Interviewer: The target is a putative pterin-4-alpha-carbinolamine dehydratase from Alphaproteobacteria: MGDLLSDEARRAALVELPGWREADGGKAFTRTFTFRNFNEAFGFMTRAALVAEKNDHHPDWRNVYKTVEVNLSTHDAGGITARDVALAKKMNEIAARFGI

The starting nanobody, numbered sequentially along its chain, is: QVQLQESGGGLVQPGSSLRLSCAASGFTFNKYAMHWVRQAPGKGPEWVSIISGDGSQSNYATSVKGRFSISRDNPSKTLYLQMNSLRPEDSAVYYCAREKNKGVFSDVVNLEDYYRGQGTQVTVSS

In silico complex, binder last:
């Protein structure tokens, strides 16, 4: 299901993922979102959580006040798969509705 | 209906340059990243390059980086690939491609999940 992306596939994916970067030696994508206030940060997380549950693929993330730090990887594959990219794209779409 | 039409291929000598074009219609062009992929006879598809919808970011396969340049003209809905210092191993059919479902990522070598045109043949031989 979630085969690891090649180096080239990851590089192509990042072109469509503004704000994201590789972490953990290329085994994860990470982005920090900063909102205007906690209500927006929690609203972002709530909407992203619904997408994650629908797709059965969940982020490793943390929230402190108006900041949400996100780390995406596919544990069973030991790195980044298409599922990580799809969730990152959805998170960017959701954040954009808050002006981020 | 999404339509993509590649052109500009040909038979050239090693070291030559070619510029490929891709005319796009049937969708809001500037909303989508665009790709070039290529396929040599008897081989699987090979990703070449991507450019973001607004043209601000691009990236390349290692095999072509420094020699090829992707660009787009959003008003004319046209995608380009400038190919310099061509080598025999660049010989292939070149396709421009757009993902079929916005927001659903597919590996770029899985062409079944992308719209593409008929392709344009590039042949580099001495």
């Amino acid at each position: 299901m979630g085969d690891l992306l090649s180096d080239e596939a990851r590089r192509a994916a990042l072109v469509e993922l503004p704000g994201w970067r590789e972490a953990d030696g290329g085994k994860a994508f990470t982005r920090t979102f900063t909102f205007r206030n906690f209500n927006e940060a929690f609203g972002f997380m709530t909407r992203a959580a619904l997408v994650a549950e629908k797709n059965d693929h969940h982020p490793d993330w943390r929230n402190v006040y108006k900041t949400v730090e996100v780390n995406l990887s596919t544990h069973d594959a030991g790195g980044i798969t298409a599922r990580d990219v799809a969730l990152a794209k959805k998170m960017n779409e959701i954040a954009a509705r808050f002006g981020i | 209906q999404v339509q993509l039409q590649e052109s500009g291929g040909g038979l050239v000598q090693p070291g030559s340059s070619l510029r490929l074009s891709c005319a796009a219609s049937g969708f809001t062009f500037n909303k989508y990243a665009m790709h070039w992929v290529r396929q040599a006879p008897g081989k699987g598809p090979e990703w070449v390059s991507i450019i973001s919808g607004d043209g601000s970011q691009s990236n390349y396969a290692t095999s072509v980086k420094g020699r090829f340049s992707i660009s787009r003209d959003n008003p004319s809905k046209t995608l380009y690939l400038q190919m310099n210092s061509l080598r025999p191993e660049d010989s292939a059919v070149y396709y421009c491609a757009r993902e079929k479902n916005k927001g659903v990522f597919s590996d770029v070598v899985n062409l079944e999940d992308y719209y593409r045109g008929q392709g344009t043949q590039v042949t580099v031989s001495s």

Designer: Every structure and outcome here is computed rather than measured.

Interviewer: Is the nanobody's E99->D variant expected to keep, gain or lose binding?

Designer: Likely to lose binding. E99, in CDR3, forms a salt bridge with target K89, despite lying near the like-charged target E16. With aspartate there is no reliable pose; perhaps the shorter side chain cannot reach the lysine.

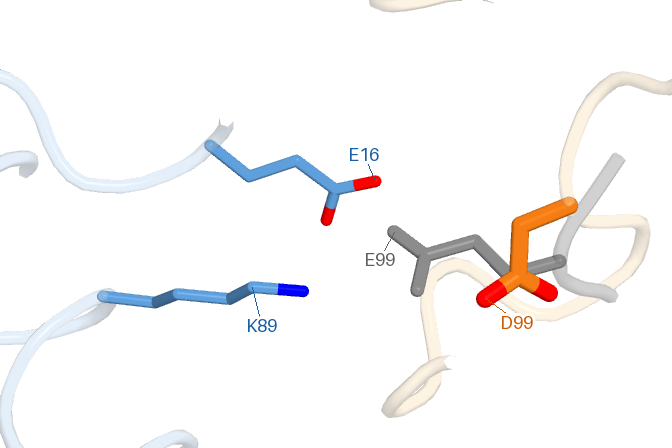
E99->D with target E16 and K89, showing the old side chain in gray, the new in orange and target residues in blue. These views use one predicted model apiece and draw its polar contacts as dashes; the discussion ignores those that don't recur across predictions.

Interviewer: Relative to the incumbent, the best design so far, is F105->K a tighter or looser binder?

Designer: Neither; predicted affinity is similar, so the incumbent stays. F105 in CDR3 rests against target L5, A13, A82 and V85. Lysine only grazes L5 and A82, and the E99 salt bridge disappears. New contacts may compensate: binder Q57 meets target V15, while binder N59 packs against target R11 and hydrogen-bonds to its backbone.

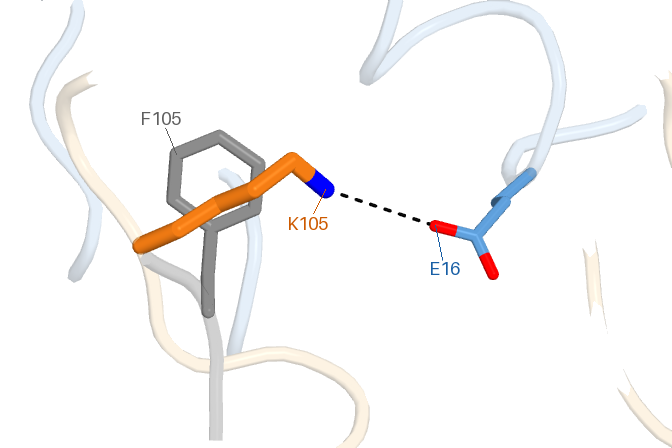
F105->K with target E16, the old binder overlaid on the new pose.

Interviewer: Would S52->V strengthen the binder's grip?

Designer: No, it weakens the predicted grip. S52 in CDR2 just brushes target V15, and the valine variant cannot be placed with confidence. The position may need something small.

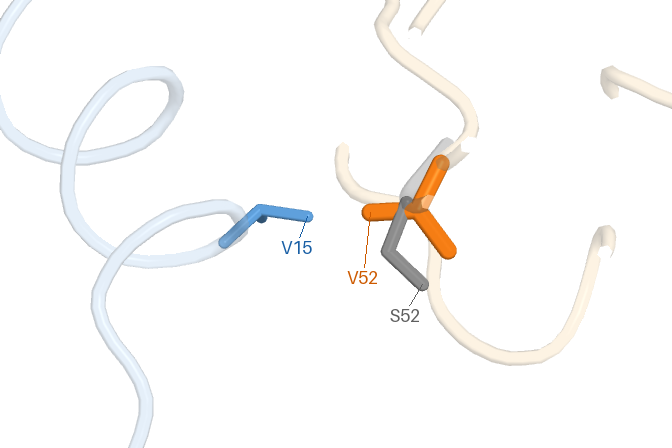
S52->V with target V15.

Interviewer: Is F105->L going to bind worse?

Designer: Yes, worse in the prediction, with no dependable pose. Leucine is still hydrophobic, but it may not span the patch from target L5 to V85 as the flat ring does.

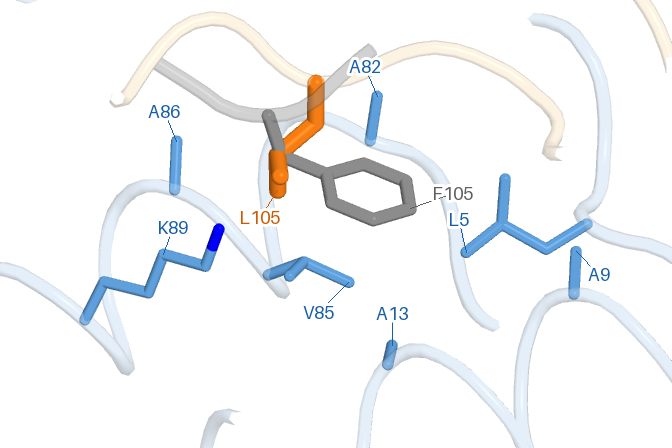
F105->L with target residues including L5, A13, A82 and V85.

Interviewer: Is I51->F expected to keep, gain or lose binding?

Designer: Likely to keep it. I51 in CDR2 hardly reaches target V15, and phenylalanine makes no consistent contact, so little seems to be at stake. The starting design remains the incumbent.

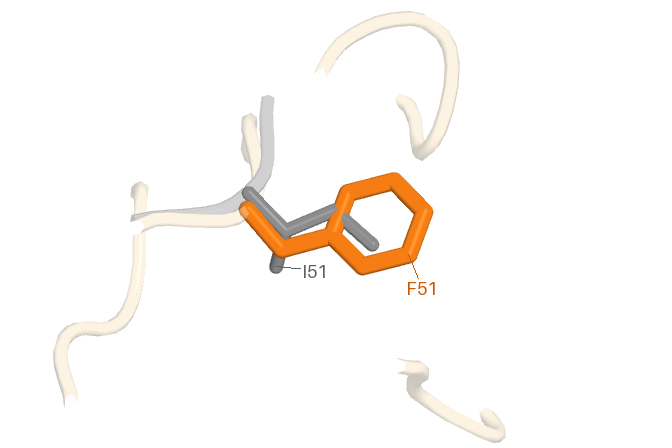
I51->F, with no target residue close enough to draw.

Interviewer: Is S52->R tighter or looser than the incumbent?

Designer: Looser, as modelled. Serine's light touch on target V15 gives way to an uncertain pose. A long, charged side chain may be hard to accommodate here.

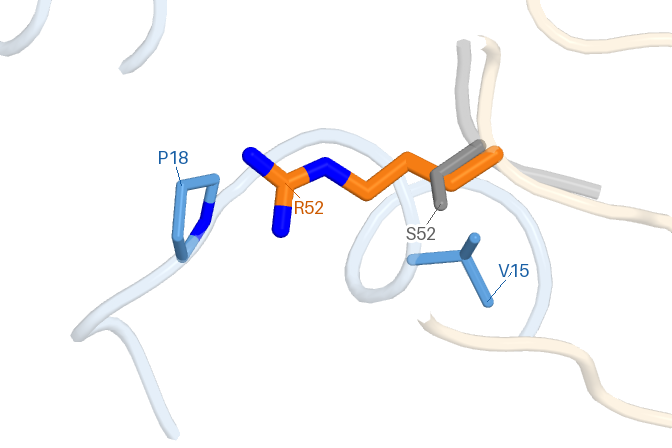
S52->R with target V15 and P18.

Interviewer: Is binding lower or higher after V108->P?

Designer: Predicted binding is higher, and P108 is carried forward. The CDR3 valine has no stable contact, whereas proline lightly touches target A12, and binder W47 and N59 now pack against target R11. Proline restricts the backbone, so it may hold the loop in a shape that seats the binder better.

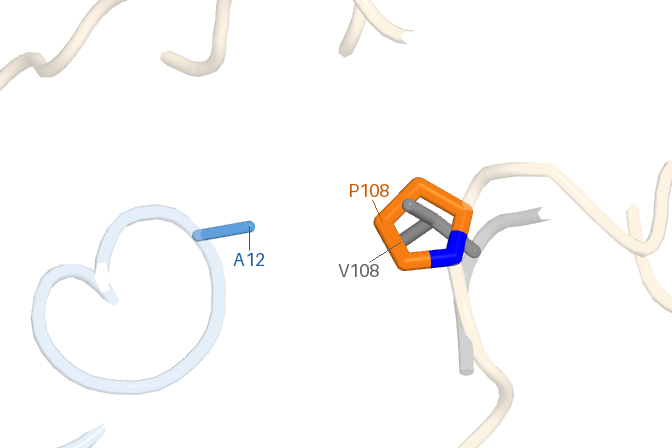
V108->P with target A12.

Interviewer: Would F105->I strengthen the new incumbent's grip?

Designer: No, the modelled grip is much weaker. Isoleucine keeps target V85 and adds K89, but loses L5, A13 and A82. A new hydrogen bond from binder D107 to target S6 apparently cannot replace the ring's broad coverage.

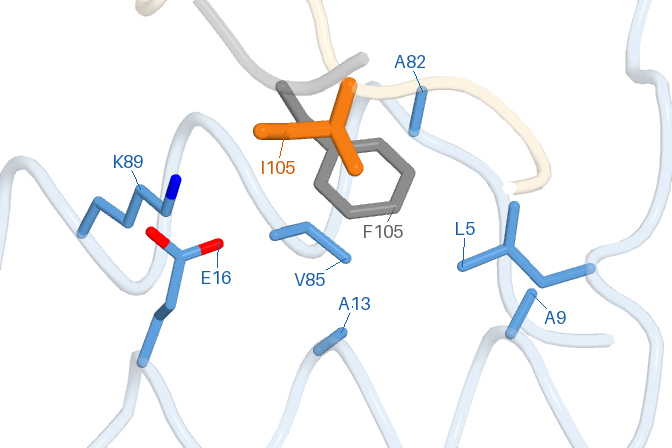
F105->I with target residues including L5, A13, V85 and K89.

Interviewer: Is F105->W going to bind worse?

Designer: No, it is predicted to bind better, and W105 joins P108 in the incumbent. Tryptophan retains target L5, A13, A82 and V85 and adds a hydrogen bond to target E16, although binder W47 loses its packing against R11. Its ring carries an NH donor that phenylalanine lacks, which plausibly suits a hydrophobic patch bordered by an acid.

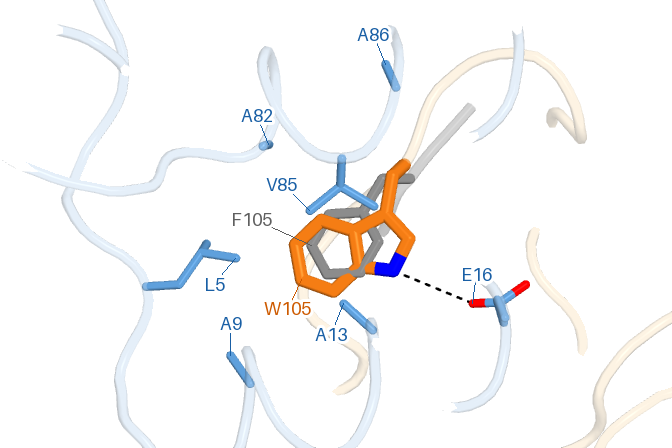
F105->W with target residues including L5, A13, E16, A82 and V85.

Interviewer: Is W105->R expected to keep, gain or lose binding?

Designer: Likely to lose a great deal. No trustworthy pose emerges. Arginine could in principle pair with target E16, but it probably substitutes poorly for tryptophan on the surrounding nonpolar surface.

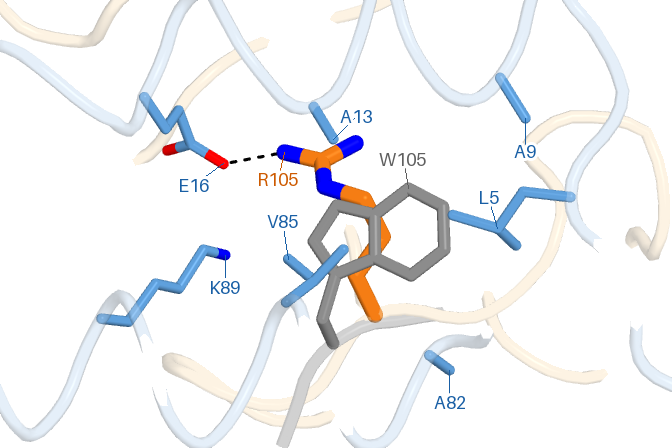
W105->R with target residues including L5, A13, E16 and V85.

Interviewer: Is N59->Y tighter or looser than the incumbent?

Designer: Far looser, by prediction. N59 in CDR2 lies against target R11; tyrosine instead meets target E8, A9 and A12, with the binder in a different pose. The bulky ring may not fit the original arrangement.

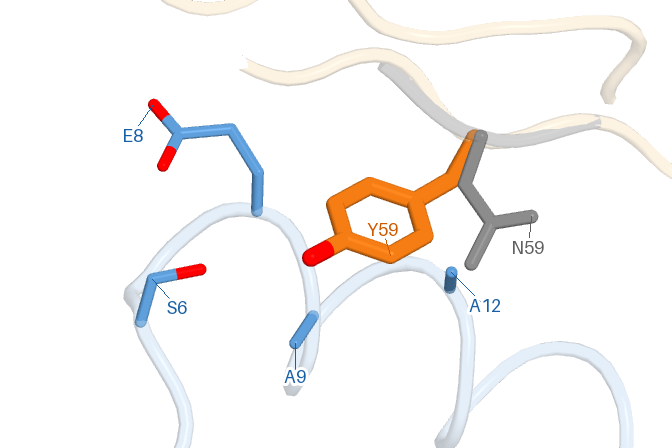
N59->Y with target S6, E8, A9 and A12, the old binder overlaid on the new pose.

Interviewer: Is binding lower or higher after Q57->R?

Designer: Higher, as computed, so the incumbent now carries R57, W105 and P108. Glutamine at this CDR2 position only skims target V15. Arginine hydrogen-bonds to the backbone of target L14 and V15 and packs against P18. Its length and multiple donors probably suit the carbonyls left exposed where the target's helix ends.

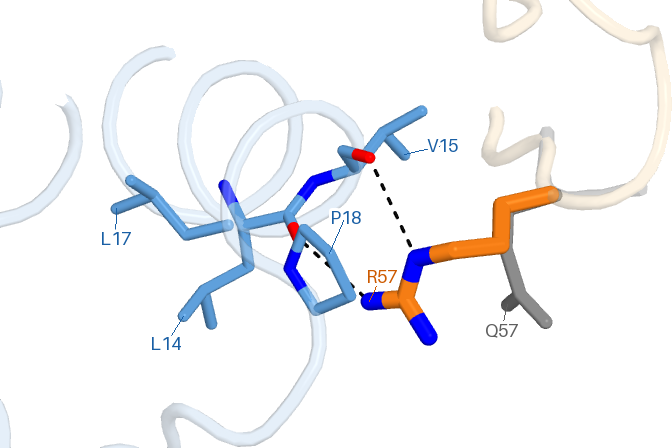
Q57->R with target L14, V15, L17 and P18.

Interviewer: Would E99->D strengthen the grip of this incumbent?

Designer: No, it greatly weakens the predicted grip. Glutamate bridges to target K89, while aspartate makes no lasting target contact. The charge is unchanged, which suggests that reach matters.

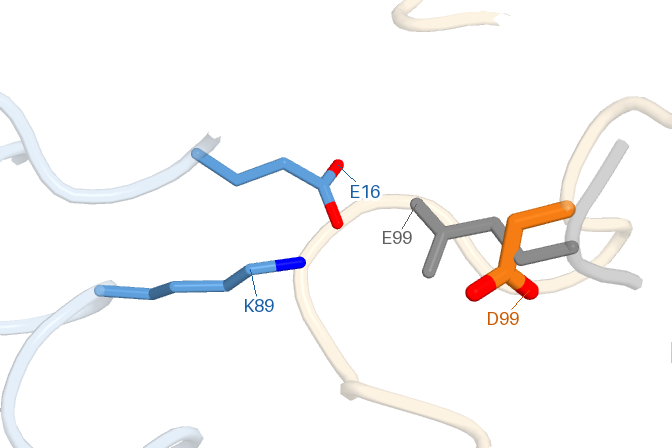
E99->D with target E16 and K89.

Interviewer: Is E99->K going to bind worse?

Designer: Yes, much worse in the prediction. Reversing the charge removes an acid from beside target E16, but sacrifices the K89 salt bridge, and lysine finds no steady partner. Binder W105 also loses its hydrogen bond to E16. New packing of W105 and P108 against target A9 seems poor compensation.

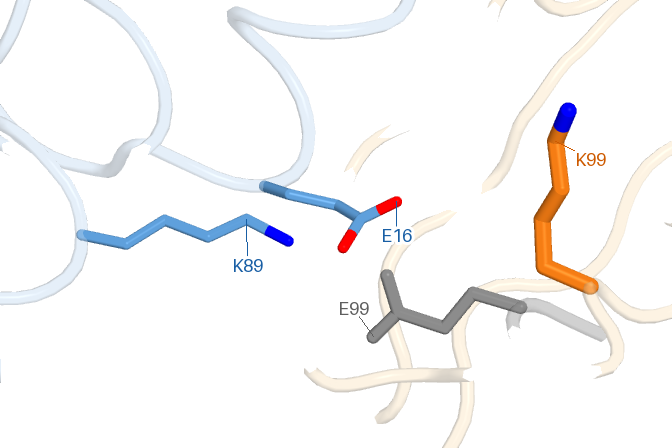
E99->K with target E16 and K89.

Interviewer: Is S52->E expected to keep, gain or lose binding?

Designer: Likely to lose it heavily, with no convincing pose. Glutamate might be repelled by target E16, but valine and arginine also fare worse than serine. Limited room beside target V15 would account for all three.

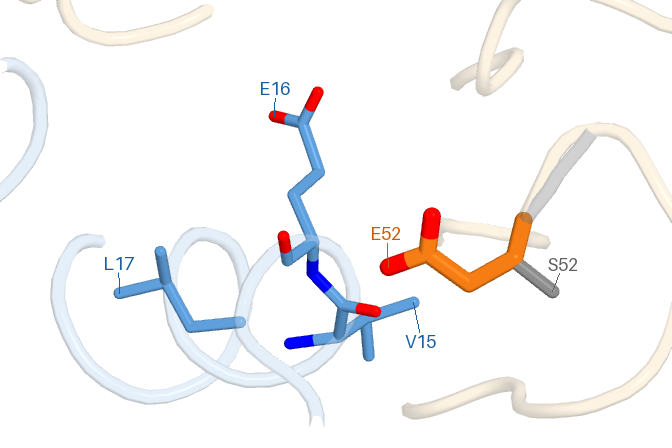
S52->E with target V15, E16 and L17, the variant overlaid on the earlier design's pose.

Interviewer: Is S58->D tighter or looser than the incumbent?

Designer: Neither; expected affinity is about equal, and serine stays. Both residues make only glancing contact with target V15, so this CDR2 side chain seems to contribute little.

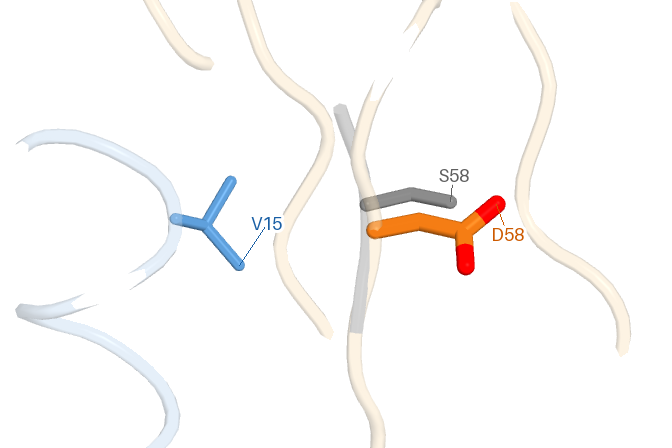
S58->D with target V15.

Interviewer: Is binding lower or higher after I50->L?

Designer: Much lower, as modelled. I50 in CDR2 sits against target A12, V15 and E16, and leucine keeps only the first two. The side chains are the same size but branch differently, so the fit to this helix appears to depend on exact shape.

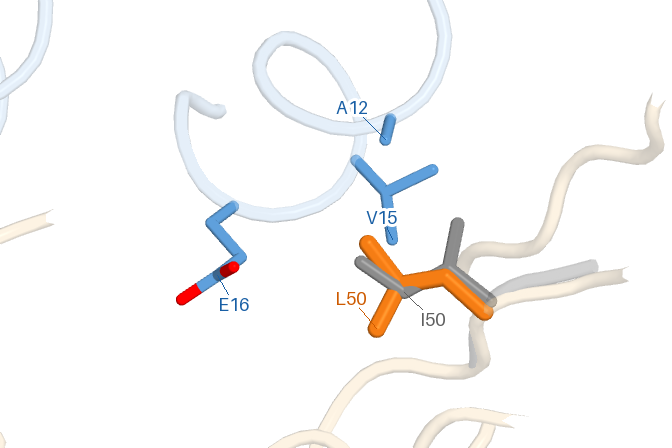
I50->L with target A12, V15 and E16.

Interviewer: Would K102->Q strengthen the grip?

Designer: No, predicted binding stays roughly where it is, and the mutation is not kept. K102 in CDR3 scarcely meets target K89, and glutamine has no persistent contact. That charge appears peripheral to the interface.

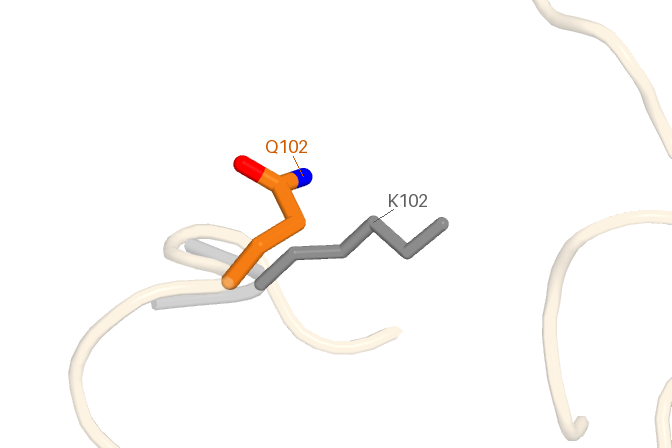
K102->Q, with no target residue close enough to draw.

Interviewer: Is D107->G going to bind worse?

Designer: Yes, it is predicted to be far worse. Either residue merely brushes target A9, so local contacts do not explain it. Elsewhere, binder E99 loses its salt bridge, and W105 trades target L5 and A13 for E8 and A9. Glycine's flexibility may unsettle CDR3, which carries all three binder positions.

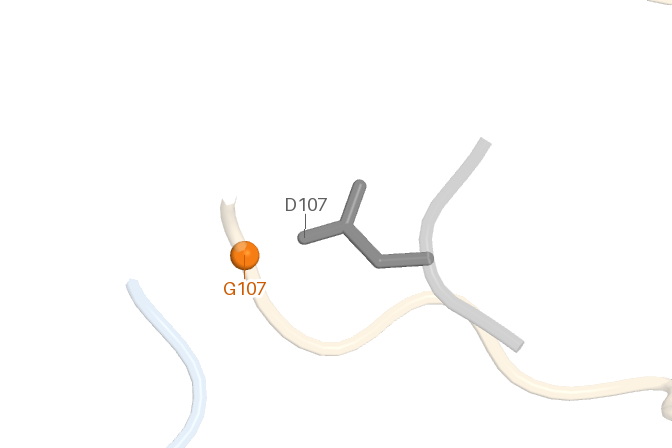
D107->G, the old binder overlaid on the new pose, with no target residue close enough to draw.

Interviewer: Which design ranks highest overall?

Designer: Q57->R/F105->W/V108->P, which is predicted to bind far better than the start and has a confidently modelled interface: QVQLQESGGGLVQPGSSLRLSCAASGFTFNKYAMHWVRQAPGKGPEWVSIISGDGSRSNYATSVKGRFSISRDNPSKTLYLQMNSLRPEDSAVYYCAREKNKGVWSDPVNLEDYYRGQGTQVTVSS

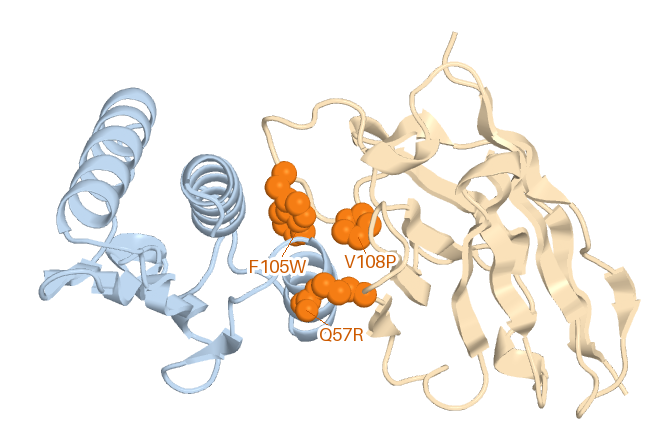
The whole final complex, with the target pale blue, the binder pale orange and the side chains changed by Q57->R/F105->W/V108->P as orange spheres.

Interviewer: What does this target want from a binder?

Designer: The predictions favor close packing on its helices, with polar anchors at the edges. At binder position 105, tryptophan covers target L5, A13, A82, V85 and K89 and hydrogen-bonds to E16. Position 50 prefers isoleucine's shape against target A12, V15 and E16. Arginine at 57 reaches the backbone of target L14 and V15, and glutamate at 99 has the length and charge for target K89. Binder A33, W47 and T62 add contacts along the helix from target E8 to E16, though no variant tests them.

Around these anchors, the predictions favor proline at 108, aspartate over glycine at 107, and a small serine at 52. They argue against tyrosine at 59, leucine at 50, shortening or reversing the charge of E99, and leucine, isoleucine or arginine at 105, where lysine only matches phenylalanine. The mutations at 51, 58 and 102 make little predicted difference.